Interviewer: The target is a retropepsin-like aspartic protease from Chryseobacterium, possibly just one domain of it: MKKILYSLFLCSIMIMNAQTKKFFAKGEVQLKHPVEKVNLRFDNNLPFVKVSIKGKTYNFLFDSGAPTVISSAIYDELKLKKKYKRFVGDSNNSKKQQIFTELPEMVIDQLIFKNIGAIVLDLDSAELSCLKVDGIIGANQMANLFWRVNYAENALEATSDLSFLI

The starting design is an 83-residue minibinder: MEKIVVIFIIDGDRVTSILLDPNGNVIIRNALIDPEKSKNDVLKFLLSKGLIDYVTIEDGDKKIKYKAELIDDKVILKIVKIE

Co-folded model of the target and the binder:
Amino acid sequence: MKKILYSLFLCSIMIMNAQTKKFFAKGEVQLKHPVEKVNLRFDNNLPFVKVSIKGKTYNFLFDSGAPTVISSAIYDELKLKKKYKRFVGDSNNSKKQQIFTELPEMVIDQLIFKNIGAIVLDLDSAELSCLKVDGIIGANQMANLFWRVNYAENALEATSDLSFLI
Amino acid sequence: MEKIVVIFIIDGDRVTSILLDPNGNVIIRNALIDPEKSKNDVLKFLLSKGLIDYVTIEDGDKKIKYKAELIDDKVILKIVKIE
Repeated sequence: MKKILYSLFLCSIMIMNAQTKKFFAKGEVQLKHPVEKVNLRFDNNLPFVKVSIKGKTYNFLFDSGAPTVISSAIYDELKLKKKYKRFVGDSNNSKKQQIFTELPEMVIDQLIFKNIGAIVLDLDSAELSCLKVDGIIGANQMANLFWRVNYAENALEATSDLSFLI
Repeated sequence: MEKIVVIFIIDGDRVTSILLDPNGNVIIRNALIDPEKSKNDVLKFLLSKGLIDYVTIEDGDKKIKYKAELIDDKVILKIVKIE
């Protein structure tokens, strides 16, 4: 079930045109130390992380196979701005509006992300409700950092410079 | 002299770098822009440290093992095996 849902979700999100790719190439990350530790909670073998946005804390999934996603609830609650929209096909051959937004700041432990592009999705829909998350930290947001997996400590270790890990 | 296993996975205009050291540590980086520069920067660093001799690059159905060398500050890849 989860593998099928994850695969379908990835296919749906990873089909990107040039405009969408440029949108997701934005963003930056600031580290306070040469290597930053990100604490994870594994639940059903999925890596979850606490994310702070505009002073509120949310539960996100790490998924390097997807773009960054936020729930419609976050989008509405925080009054985020639509940066552009795209119409995409769904399984019923109808077109649905896909809203893209930009988060000025997202904080994960000591990592500070700036100007992160995100897709706005209704994560409470029947197909996505099993994730029970407020969003996804995706490939665009994880980009350009080296991430070392530390399963013993339930953590990821992030750095911009490979020499701090090797 | 212990060596690192290095694999690059190319998927369109993105490159995933996977490094496996002899102790089993896994390091991953996803590069969404400038994938050739991203790959070459990793290779130059590792070659300058004497940490690799070979690299595997996967691009779609193609999986090729290369001998990697650093010559005049440039990464040179020579095919060793096509899978």

How does it sit?

Designer: Its third strand pairs with a target strand, with backbone hydrogen bonds from binder Val26, Ile28 and Asn30 to target Val149, Trp147 and Asn144. Binder Ile27, Leu19, Val42 and Phe45 cover a hydrophobic patch around target Phe146 and Leu162. All structures and binding effects here are computed, not measured.

Each mutant is compared with the baseline, the best design so far. Substitutions are always in the binder, and residues numbered above 100 are always the target's.

Interviewer: Ile28 pairs with Trp147. Is I28S enhancing, neutral or detrimental?

Designer: Strongly detrimental in the prediction, with no reliable docking. Serine keeps the backbone groups, so isoleucine's hydrophobic bulk or preference for strands probably matters.

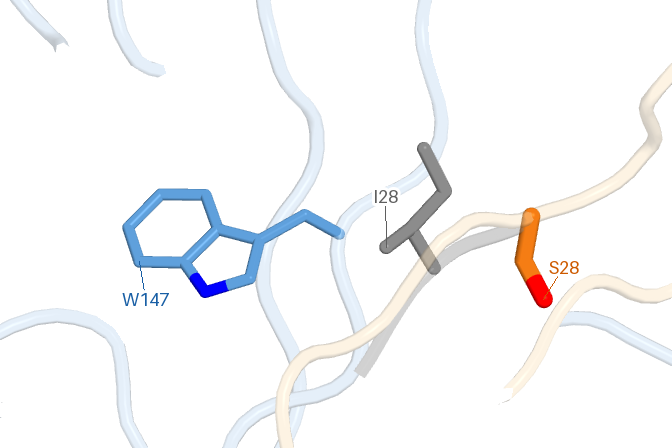
I28S on the earlier design's pose near Trp147, with the old side chain gray, the new one orange and target residues blue. These views use one predicted model apiece and draw its polar contacts as dashes; the text follows the consensus of the predictions, so the two can differ.

Interviewer: Next door, Arg29 lies against Asn144, Leu145 and Phe146. Can I order R29Y without losing binding?

Designer: No, predicted binding drops sharply. Tyrosine touches Met142 and takes Trp147 as its backbone partner, suggesting that the rigid ring pushes the strand out of register.

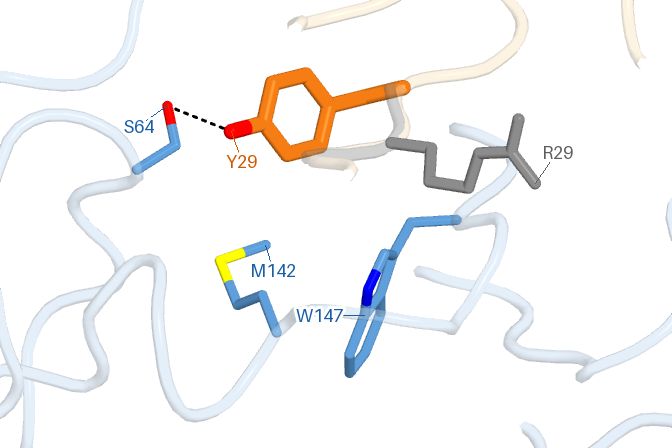
R29Y near Ser64, Met142 and Trp147, with the old binder laid onto the new pose.

Interviewer: Asn30 ends the strand, bonded to Asn144's backbone. Which way does affinity move with N30V?

Designer: Upward, in the model. Valine keeps that bond and adds contact with Ala139. Binder Ile33 reaches target Ala25, while Arg29 leaves Asn144. A compact, branched hydrophobic residue probably suits both the strand and the alanine. N30V enters the baseline.

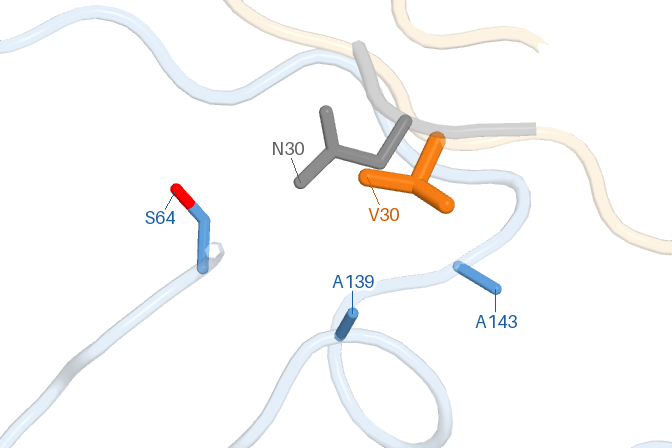
N30V near Ser64, Ala139 and Ala143.

Interviewer: Suppose V30K replaces that valine, which touches Ala139 and pairs with Asn144. What happens?

Designer: Binding is expected to weaken greatly. Lysine loses both interactions and lies against Phe146 instead. The spot probably cannot accommodate a long, charged chain.

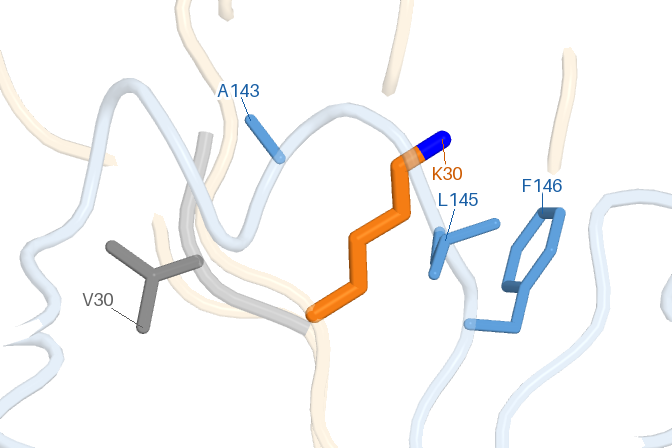
V30K near Ala143, Leu145 and Phe146, with the old binder laid onto the new pose.

Interviewer: Asp21, in the second strand, has no lasting target contact, and Val26 pairs with Val149. Sort D21E plus V26I: stronger, weaker or unchanged?

Designer: Stronger, as predicted. Glu21 forms a salt bridge with Arg148, and Ile26 keeps the pairing. Binder Asn25 gains contact with Arg148 and a hydrogen bond to Tyr151's backbone, Phe45 reaches Ile166, and Ile33 leaves target Ala25. Glutamate's extra reach is a plausible cause, but neither substitution appears alone. Both join the baseline.

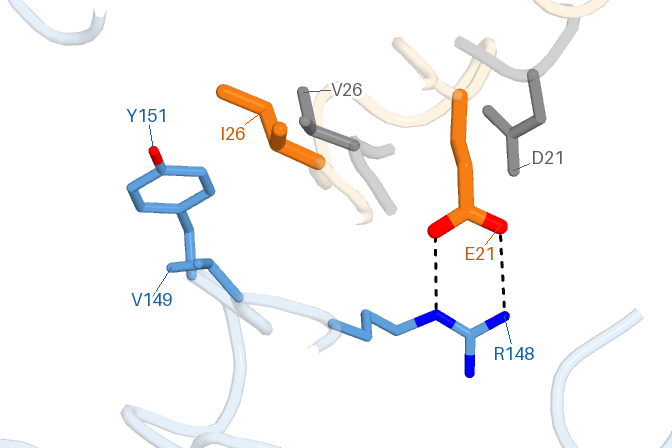
V26I and D21E near Arg148, Val149 and Tyr151.

Interviewer: Back to Ile28, the backbone partner of Trp147. How would you classify I28D?

Designer: Highly detrimental to modelled binding, with no dependable pose. Like serine, aspartate is small, polar and less suited to strands, which may destabilize the pairing.

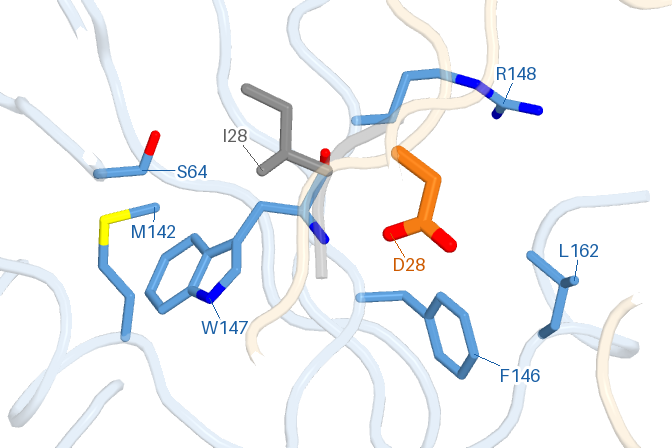
I28D on the earlier design's pose, near Ser64, Met142, Phe146, Trp147, Arg148 and Leu162.

Interviewer: Glu58, in the fourth strand, makes no consistent target contact. Is E58I safe to order?

Designer: Yes, predicted binding holds steady. Isoleucine does not engage the target either, so the baseline stays.

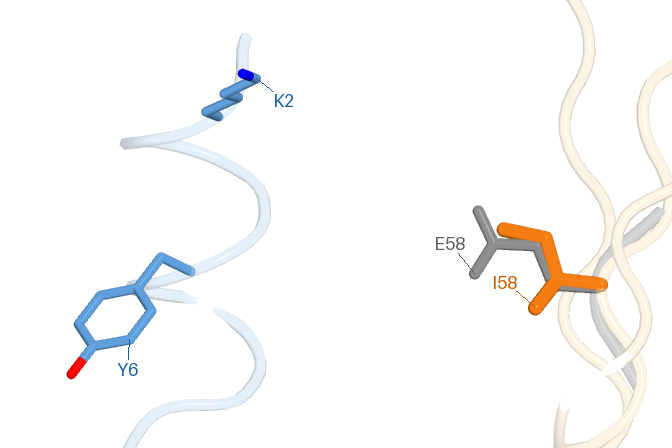
E58I with target Lys2 and Tyr6.

Interviewer: Val30 meets Ala139 and bonds to Asn144. Where does V30L take affinity?

Designer: Downward, by the prediction. Leucine keeps both interactions, but binder Asn25 loses its bond to Tyr151. The longer side chain may nudge the whole strand, so being hydrophobic seems insufficient here.

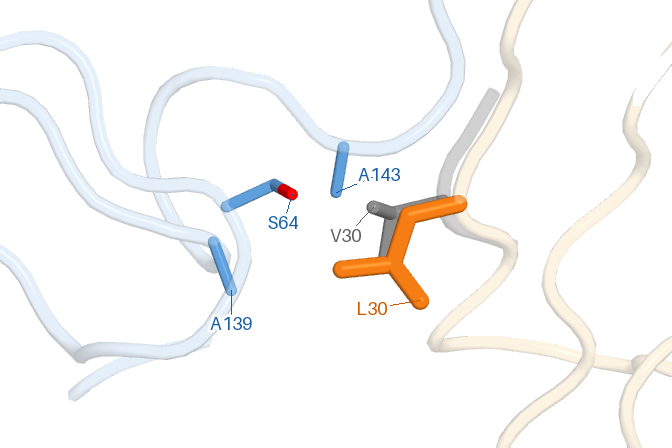
V30L near Ser64, Ala139 and Ala143.

Interviewer: Ile26 pairs with Val149, and Glu58 has no regular partner. Suppose I26L and E58D go in together?

Designer: Little change is expected. Leu26 keeps the backbone bond and adds contact with target Ile4 and Val149, while Asp58 stays unengaged. The added packing brings no evident gain, and neither is kept.

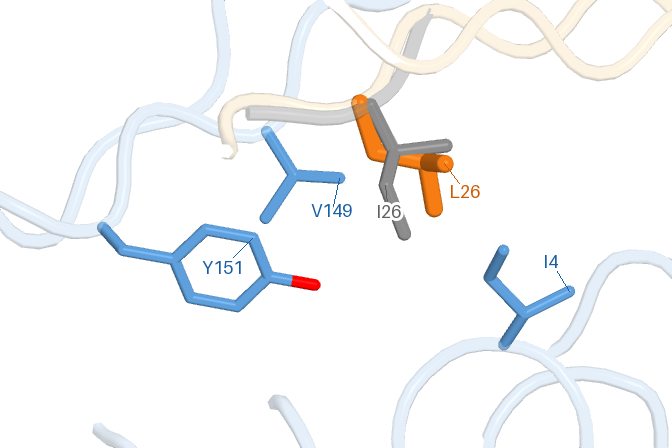
I26L with target Ile4, Val149 and Tyr151.

Interviewer: Binder Ile9, in the first strand, has no stable hold on the target. Which bin for I9Q?

Designer: No predicted change. Glutamine finds no partner either, consistent with a position outside the interface.

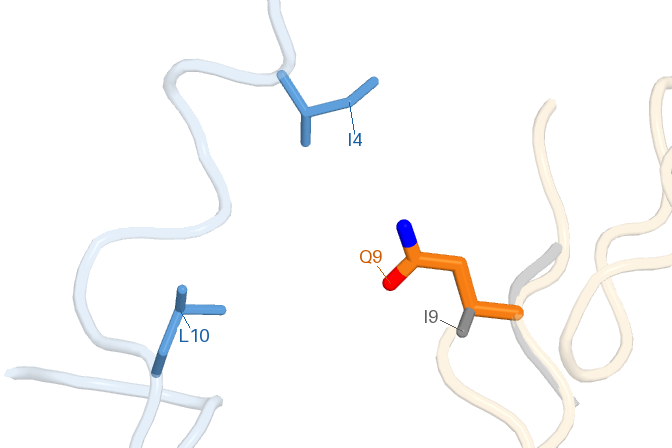
I9Q with target Ile4 and Leu10.

Interviewer: Arg29 now rests on Leu145 and Phe146. How do you classify R29M?

Designer: Neutral in the model, so arginine stays. Methionine keeps those contacts and adds Asn144, to which binder Leu32's backbone also bonds. Given the tyrosine result, a long, flexible chain seems more important than charge.

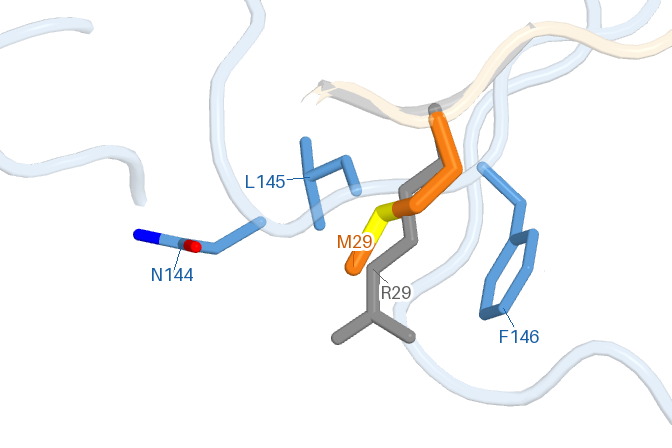
R29M near Asn144, Leu145 and Phe146.

Interviewer: Leu32, in a loop, touches Ala143. Phe45, in the first helix, covers Leu162, Ser163 and Ile166. Can I safely order L32M with F45K?

Designer: Yes, computed binding stays level. Met32 only grazes Ala143. Lys45 retains Leu162 and forms a salt bridge with Asp161, while binder Lys49 and Leu51 take over Ile166 from Phe45 and Ile27. These gains may offset the lost packing. The baseline stands.

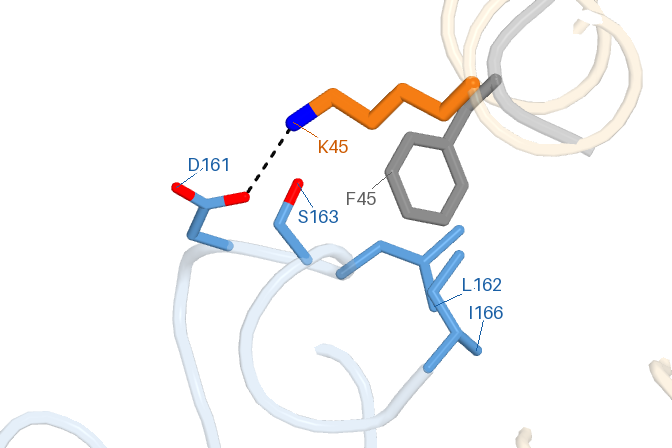
F45K near Asp161, Leu162, Ser163 and Ile166.

Interviewer: Asp11, in the first strand, has no persistent target contact. Which way does D11E move affinity?

Designer: Nowhere, in the prediction. The longer acid still finds no steady partner.

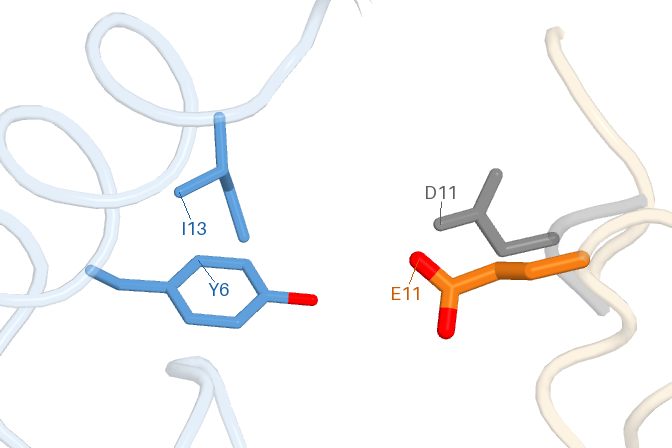
D11E with target Tyr6 and Ile13.

Interviewer: Gly24, starting the third strand, brushes Tyr151, and loop residue Ile33 brushes Asn144. Suppose we introduce G24T and I33Q?

Designer: Predicted binding weakens greatly, and the binder shifts. Thr24 has no lasting contact, while Gln33 bonds to target Phe24's backbone and touches Asn140 and Ala143. Glycine may permit a bend that threonine resists, or glutamine may favor another placement; the pair cannot tell us which.

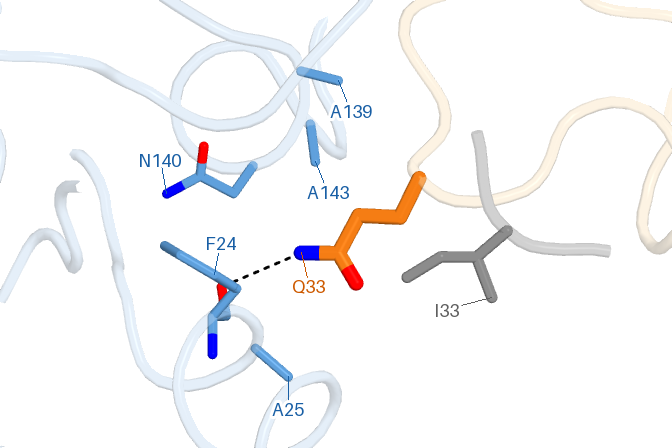
I33Q near target Phe24, Ala25, Ala139, Asn140 and Ala143, with the old binder laid onto the new pose.

Interviewer: Ile18, in the second strand, has no regular target contact, and Leu32 touches Ala143. Which bin for I18V with L32M?

Designer: No change is predicted, so neither is kept. Val18 stays unengaged, and Met32 skims Ala139, Asn140 and Ala143. This loop position appears to tolerate either hydrophobic chain.

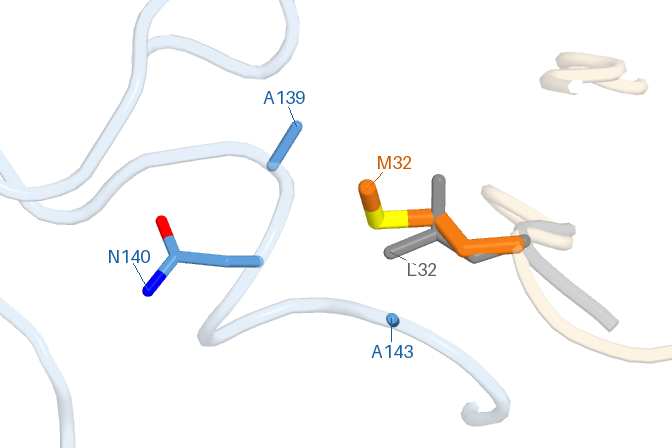
L32M near Ala139, Asn140 and Ala143.

Interviewer: Binder Ile9 has no steady partner, whereas Ile27 nestles among Phe146, Arg148, Leu162, Leu165 and Ile166. Classify I9Y plus I27W.

Designer: Severely detrimental, as modelled. Tyr9 stays unengaged. Trp27 trades Leu162 and Ile166 for Trp147 and Thr159, and the pose moves. Despite new contacts elsewhere, Leu19 leaves Leu162, and the bonds from Asn25 to Tyr151 and Val30 to Asn144 disappear. Tryptophan is probably too bulky, though it never appears alone.

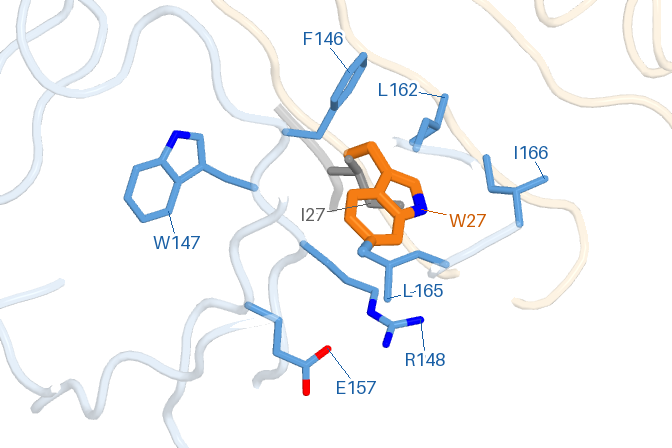
I27W near Phe146, Trp147, Arg148, Glu157, Leu162, Leu165 and Ile166.

Interviewer: Leu19, in the second strand, touches Leu162, and Val30 meets Ala139 and Asn144. Can I order L19I with V30L without losing binding?

Designer: No, predicted binding drops. Both keep their contacts, which therefore leave the loss unexplained. V30L is also worse alone, making it the likelier cause.

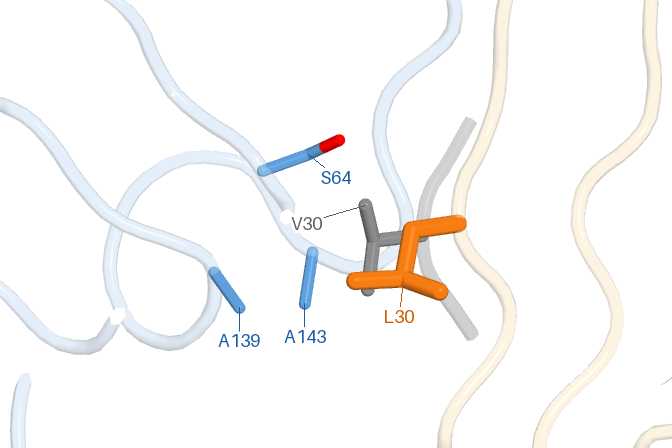
V30L near Ser64, Ala139 and Ala143.

Interviewer: Which design comes out best?

Designer: The one carrying D21E, V26I and N30V, with a confidently modelled interface and predicted binding far better than the start: MEKIVVIFIIDGDRVTSILLEPNGNIIIRVALIDPEKSKNDVLKFLLSKGLIDYVTIEDGDKKIKYKAELIDDKVILKIVKIE

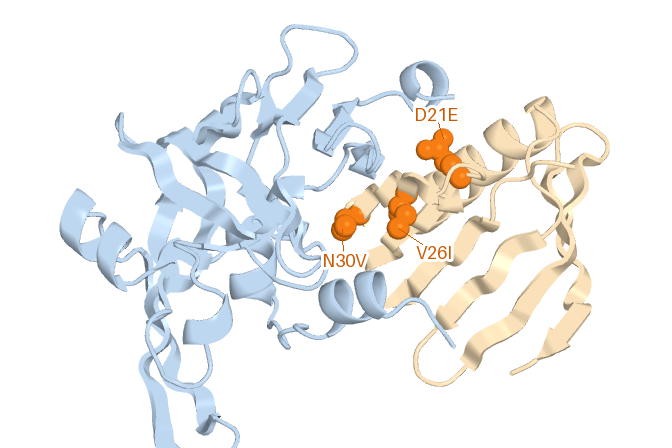
The final complex, target pale blue and binder pale orange, with side chains that differ from the start as orange spheres.

Interviewer: So what does this target want from a binder?

Designer: The predictions favor a strand whose positions 26, 28 and 30 pair with Val149, Trp147 and Asn144. They favor an aliphatic residue at 26, isoleucine at 28 and compact valine at 30, beside Ala139. Ile27 fills the hydrophobic patch, supported by Leu19, Val42 and Phe45, although lysine at 45 appears tolerable. Position 29 suits a long, flexible chain. At the edge, the favored design has Glu21 meeting Arg148 and Asn25 bonding to Tyr151.

They argue against small polar residues at 28, leucine or lysine at 30, tyrosine at 29, probably tryptophan at 27, and G24T combined with I33Q. Substitutions at 9, 11, 18 and 58, outside the interface, show no predicted benefit.